Student: The target is coenzyme PQQ synthesis protein D (PqqD) from Actinomycetes: MEAMSKIALASHVVCRNTSGSLRMLFDRDKGVMYELNESASSVVGLLAERPQTLEELLDALTQEYDAPRNVLAEDVALLIEDFRNAGLVEVETVNREA

The starting binder is a nanobody: QVQLAESGGGLVQAGGSLRLSCAASGRTDSLKAMGWFRQAPGKERDFVAGIYLSTGIKYYADSVKGRFTITRDNYKNTLYLQMDSLKPEDTAVYYCKGEYKYVEDIEDPDVWGQGTLVTVSS

Structure prediction before any mutation:
């Protein structure tokens, strides 16, 4: 995933808090509920506020988790790949040409 | 290819519980997701529950959320479906599915088990 791409929750996806810091996603089109673990809940919470780049997600997550940035980057990339393939997020590449 | 073998089906009264197992063998390390589907007589095969293997994220059809729990034992390469508060509407053949890729690919098609029958009587 390119570091400059914007990642956003798909418009048909609803995010809800379930218990404590945990969240769930509901795909209104497919009628499927996703139970999120703690780290996925943190990522989704950031995306629910606004579209984010990978770097913005990592900046926020490195303040929340005591883990190396490269480890968080790998974990986030795996999560976003799953979510994009499931249709839960959209990834928009930022145009850099003038 | 992966080989999938379901077990644990049977006859249970409404309100009861069952635990289904799906033993995975063969080419298991390249799977991206596993899940459970079910097919009632005369109906299409419907999604029940799934899990992404890299992230551990679980997902459920709305009709079973809160009653069914999917889990995986990575050590044994076994997928479980705990089914509680069973209803007659849950009667179906339950299939285990393995997915190698998220996007359709002729080279790595989805793999299905043979199915296990669950009958819920009133």
């Amino acid at each position: 995933m390119e570091a400059m791409s914007k990642i956003a929750l798909a418009s048909h996806v609803v995010c809800r808090n379930t218990s404590g810091s945990l969240r769930m996603l509901f795909d209104r089109d497919k009628g499927v509920m996703y139970e999120l673990n703690e780290s996925a809940s943190s990522v989704v919470g950031l995306l629910a506020e606004r579209p984010q780049t990978l770097e913005e997600l990592l900046d926020a997550l490195t303040q929340e988790y005591d883990a190396p940035r490269n480890v968080l980057a790998e974990d986030v990339a795996l999560l976003i790949e799953d979510f994009r393939n499931a249709g839960l997020v959209e990834v928009e590449t930022v145009n850099r040409e003038a | 290819q992966v080989q999938l073998a379901e077990s644990g089906g049977g006859l249970v009264q409404a309100g009861g519980s069952l635990r289904l197992s799906c033993a995975a063998s063969g080419r298991t390390d390249s799977l991206k997701a596993m899940g459970w589907f079910r097919q009632a007589p005369g109906k299409e095969r419907d999604f029940v529950a799934g899990i992404y293997l890299s992230t551990g994220i679980k997902y459920y059809a709305d009709s079973v959320k809160g009653r069914f729990t999917i889990t995986r034992d990575n050590y044994k390469n076994t997928l479980y479906l705990q089914m509680d508060s069973l209803k007659p509407e849950d009667t179906a053949v339950y299939y285990c599915k393995g997915e190698y890729k998220y996007v359709e690919d002729i080279e790595d098609p989805d793999v299905w088990g043979q199915g296990t029958l669950v009958t819920v009587s009133s």

Where do they meet?

Tutor: Every structure and outcome here is a computed prediction, untested by experiment. Numbering is sequential along each chain. Binder Lys58, Tyr60 and Asp62 form backbone hydrogen bonds with a target strand at Glu35, Met33 and Gly31, while binder Tyr59 lies against target Val32 and Tyr34. Binder Tyr52, Thr55 and Ile57 in CDR2, and Tyr102 in CDR3, meet the target helix around Asp82.

Student: With that as the working design, does p.Tyr52Phe/p.Tyr59Trp/p.Tyr102Trp reduce the hold on the target?

Tutor: Yes, the predicted hold is reduced. All three rings still touch the target, but position 102 loses its hydrogen bond to target Asp82, although binder Ser54 gains one. No single substitution can be blamed.

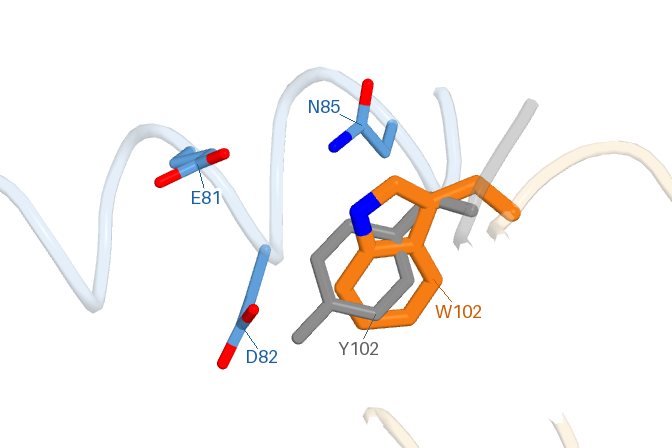
The p.Tyr102Trp site, with the old side chain gray, the new one orange, and target Glu81, Asp82 and Asn85 blue. In every panel, a dashed line is a polar contact in that particular model; the description keeps to bonds found in a majority of the models.

Student: Is the p.Tyr52Leu version a better binder than the working design?

Tutor: No, it is predicted to be far poorer. Tyr52 rests against target Asp82, whereas the leucine variant has no reliable placement. A branched side chain may be a poor stand-in for the flat ring.

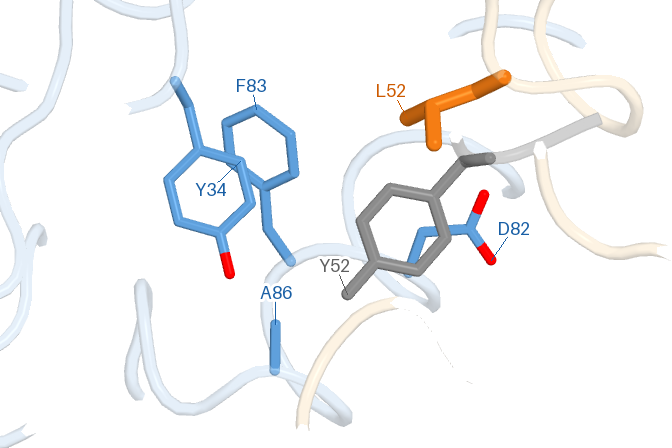
The p.Tyr52Leu site with target Tyr34, Asp82, Phe83 and Ala86.

Student: Does p.Tyr59Thr disrupt association?

Tutor: Yes, modelled association is severely disrupted, and no clear binding arrangement emerges. Threonine is probably too short to cover target Val32 and Tyr34 as tyrosine does.

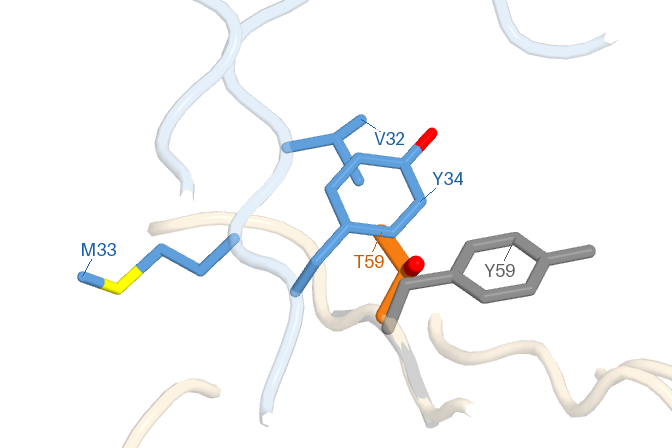
The p.Tyr59Thr variant overlaid on the earlier pose, with target Val32, Met33 and Tyr34.

Student: How does p.Ile57His/p.Lys58Ser/p.Tyr102His rank against the working design?

Tutor: Far below it in predicted binding, with the new contacts uncertain. Ile57 sits among target Leu36, Leu79 and Phe83, a greasy patch that may not suit polar histidine, though the other substitutions could contribute.

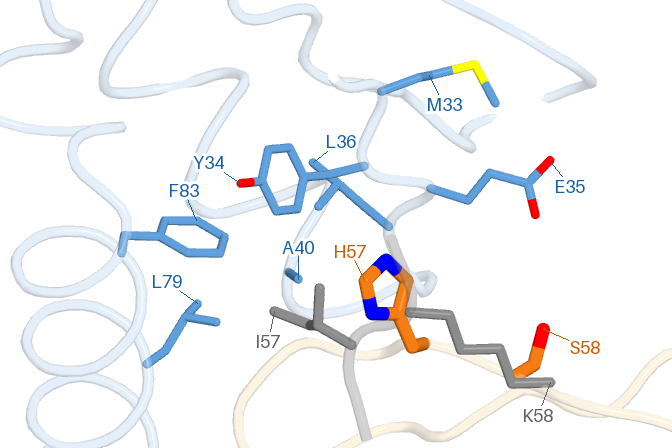
The p.Ile57His/p.Lys58Ser sites with target residues including Glu35, Leu36, Leu79 and Phe83.

Student: Assess whether p.Thr55Leu/p.Tyr59Arg/p.Tyr102His damages binding.

Tutor: It does; predicted binding suffers greatly, and the binder cannot be placed with confidence. Leucine cannot reproduce the Thr55 side-chain hydrogen bond to target Asp82, and arginine would bring charge to target Val32 and Tyr34. Either might matter.

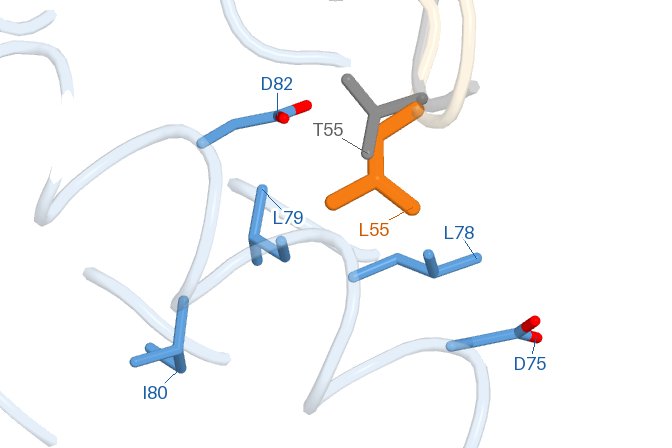
The p.Thr55Leu site overlaid on the earlier pose, near target Leu78, Leu79 and Asp82.

Student: What happens to affinity with p.Tyr52Pro/p.Ile57Pro/p.Tyr102Leu?

Tutor: Predicted affinity falls sharply. Three side chains touching the target helix are replaced, leaving no dependable model of the complex. The prolines may also distort the CDR2 backbone.

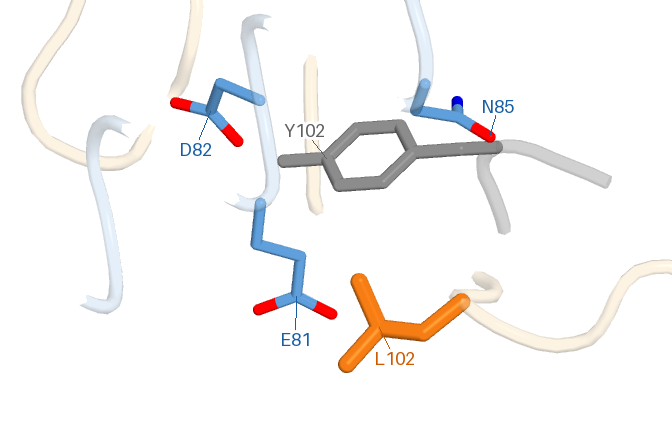
The p.Tyr102Leu site overlaid on the earlier pose, with target Glu81, Asp82 and Asn85.

Student: Does p.Lys32Tyr loosen the hold?

Tutor: No, the predicted hold becomes firmer, and this becomes the working design. In CDR1, Lys32 has no lasting target contact, but Tyr32 reaches target Asn85. The added ring apparently outweighs two losses: the Thr55 backbone hydrogen bond to target Asn37, and Tyr102's contact with target Asn85.

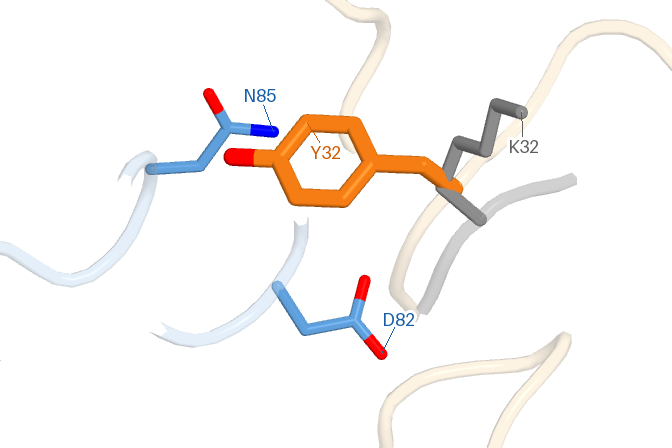
The p.Lys32Tyr site with target Asp82 and Asn85.

Student: Is the p.Ala33Thr/p.Lys58Leu/p.Ile106Glu version a better binder than that?

Tutor: Yes, it is predicted to be better, and all three substitutions carry forward. Leu58 keeps the backbone hydrogen bond with target Glu35, which needs no lysine side chain. Binder positions 33 and 106 have no consistent target contact before or after, so the contacts leave this gain unexplained.

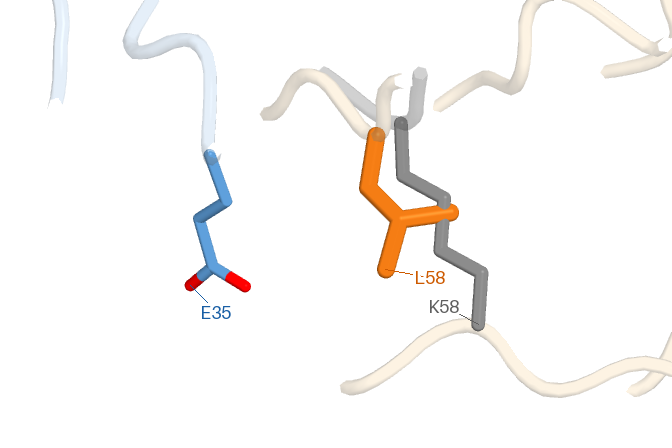
The p.Lys58Leu site with target Glu35.

Student: Does p.Tyr52Asn/p.Leu58Arg/p.Lys101Tyr disrupt association?

Tutor: Yes, computed association is badly disrupted, with no trustworthy placement. Lys101 only grazes target Glu81, and Leu58 bonds through its backbone. Losing the Tyr52 ring from target Asp82 is thus a plausible cause, though this trial does not isolate it.

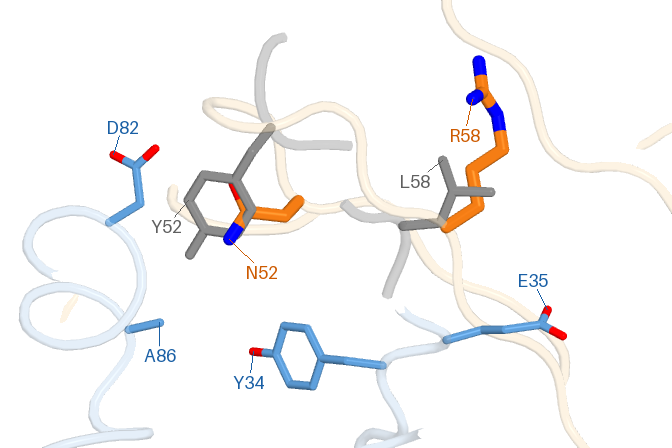
The p.Tyr52Asn/p.Leu58Arg sites with target Tyr34, Glu35, Asp82 and Ala86.

Student: Where does p.Thr55Arg rank?

Tutor: Far below the working design in predicted binding. Thr55 touches target Leu78 and hydrogen-bonds to target Asp82. Arginine loses both, instead touching target Leu79 and making a backbone hydrogen bond to target Asn37. A short hydroxyl side chain seems to serve the aspartate better than a long positive one.

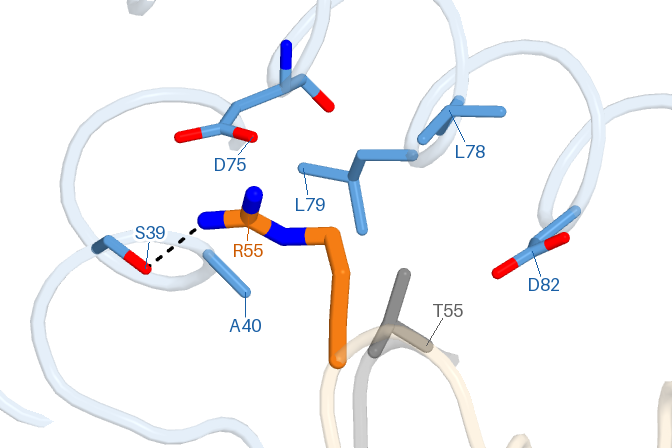
The p.Thr55Arg site with target residues including Leu78, Leu79 and Asp82.

Student: Assess whether p.Tyr52Glu/p.Ile57Val/p.Leu58Tyr damages binding.

Tutor: It does; expected binding suffers heavily, and the new contacts are unresolved. Glutamate might be repelled by target Asp82, while valine offers less bulk than isoleucine against target Leu79 and Phe83.

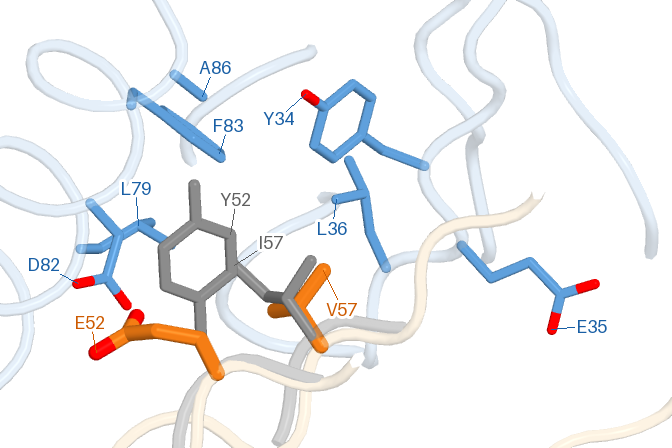
The p.Tyr52Glu/p.Ile57Val sites overlaid on the earlier pose, near target Tyr34, Leu79, Asp82 and Phe83.

Student: What does p.Tyr59Leu do to affinity?

Tutor: Predicted affinity falls steeply, with no convincing bound arrangement. As with threonine, the ring against target Val32 and Tyr34 is gone, which suggests that hydrophobicity alone is not enough there.

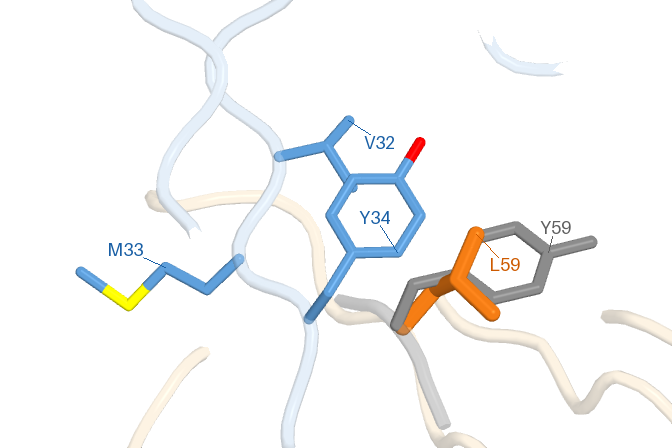
The p.Tyr59Leu site with target Val32, Met33 and Tyr34.

Student: Does p.Tyr32Arg/p.Ile57Gly/p.Leu58Pro weaken the hold?

Tutor: Yes, the modelled hold is much weaker, and the binder's position is uncertain. In the working design, Tyr32 now hydrogen-bonds to target Asp82 and Asn85. This trial removes that tyrosine, the hydrophobic Ile57 side chain, and the backbone NH at position 58, opposite target Glu35. Each could hurt.

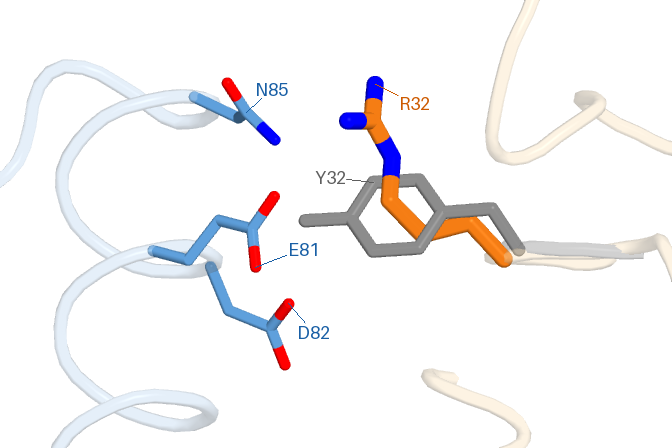
The p.Tyr32Arg site overlaid on the earlier pose, with target Glu81, Asp82 and Asn85.

Student: Is the p.Thr28Ile/p.Tyr102Gly/p.Glu107Pro version a better binder?

Tutor: Yes, it is the better predicted binder and becomes the working design. None of these positions steadily touches the target before or after; Tyr102 has already lost its starting contacts. Altered loop shape is conceivable, but the contacts offer no explanation.

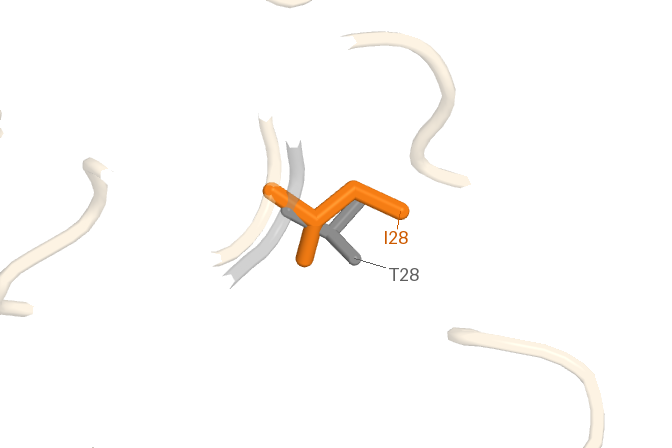
The p.Thr28Ile site, with no target residue close enough to draw.

Student: Does p.Tyr52Phe/p.Thr55Ile/p.Tyr59Leu disrupt association?

Tutor: Yes, predicted association is strongly disrupted, and no reliable complex emerges. Position 52 keeps a ring, but isoleucine lacks the Thr55 hydroxyl that bonds to target Asp82, and p.Tyr59Leu is already harmful alone.

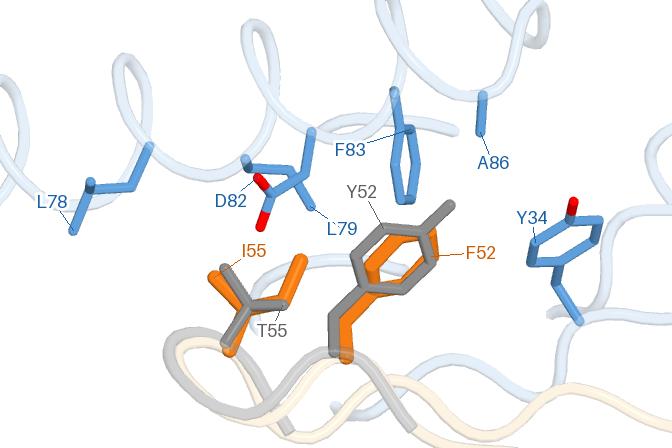
The p.Tyr52Phe/p.Thr55Ile sites with target residues including Tyr34, Leu78, Asp82 and Ala86.

Student: How should p.Tyr52Gly be ranked?

Tutor: Far below the working design in computed binding, without a settled placement. Tyr52 lies against target Asp82 and Ala86, where glycine would probably leave a gap.

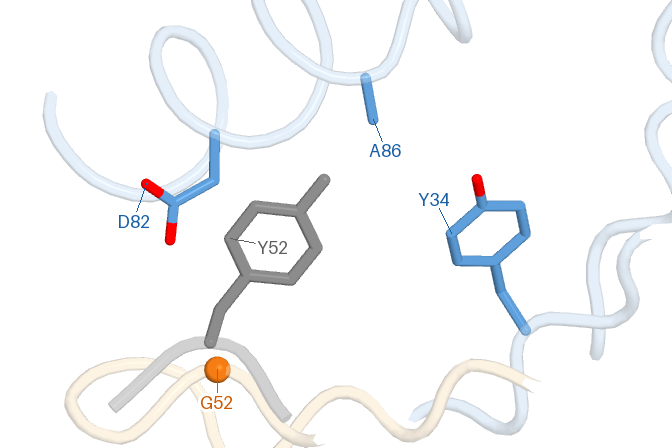
The p.Tyr52Gly site with target Tyr34, Asp82 and Ala86.

Student: Which design is best overall?

Tutor: The one carrying p.Thr28Ile/p.Lys32Tyr/p.Ala33Thr/p.Lys58Leu/p.Tyr102Gly/p.Ile106Glu/p.Glu107Pro, with a confidently modelled interface and far better predicted binding than the start: QVQLAESGGGLVQAGGSLRLSCAASGRIDSLYTMGWFRQAPGKERDFVAGIYLSTGILYYADSVKGRFTITRDNYKNTLYLQMDSLKPEDTAVYYCKGEYKGVEDEPDPDVWGQGTLVTVSS

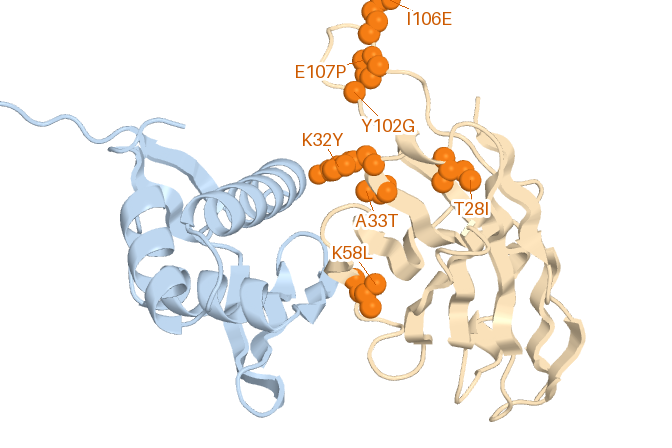
The final complex, with the target pale blue, the binder pale orange, and side chains that differ from the start as orange spheres.

Student: What does this target want from a binder?

Tutor: At the target helix, the predictions favor surrounding Asp82 with uncharged binder side chains: Tyr32 and the short Thr55 supply hydrogen bonds, and Tyr52 supplies a ring. They also appear to favor hydrophobic Ile57 against target Tyr34, Leu79 and Phe83, although no trial changes it alone.

At the target strand, they favor binder Tyr59 over target Val32 and Tyr34, with backbone pairing through binder positions 58, 60 and 62; leucine is acceptable at 58. Binder Phe47 and Lys65 add contacts with target Val32 and Met33, but are never varied. Position 102 needs no side chain in the final design.

The predictions argue against removing the rings at binder positions 52 and 59, against arginine at 55 and, less certainly, against proline or glycine at 57 and proline at 58.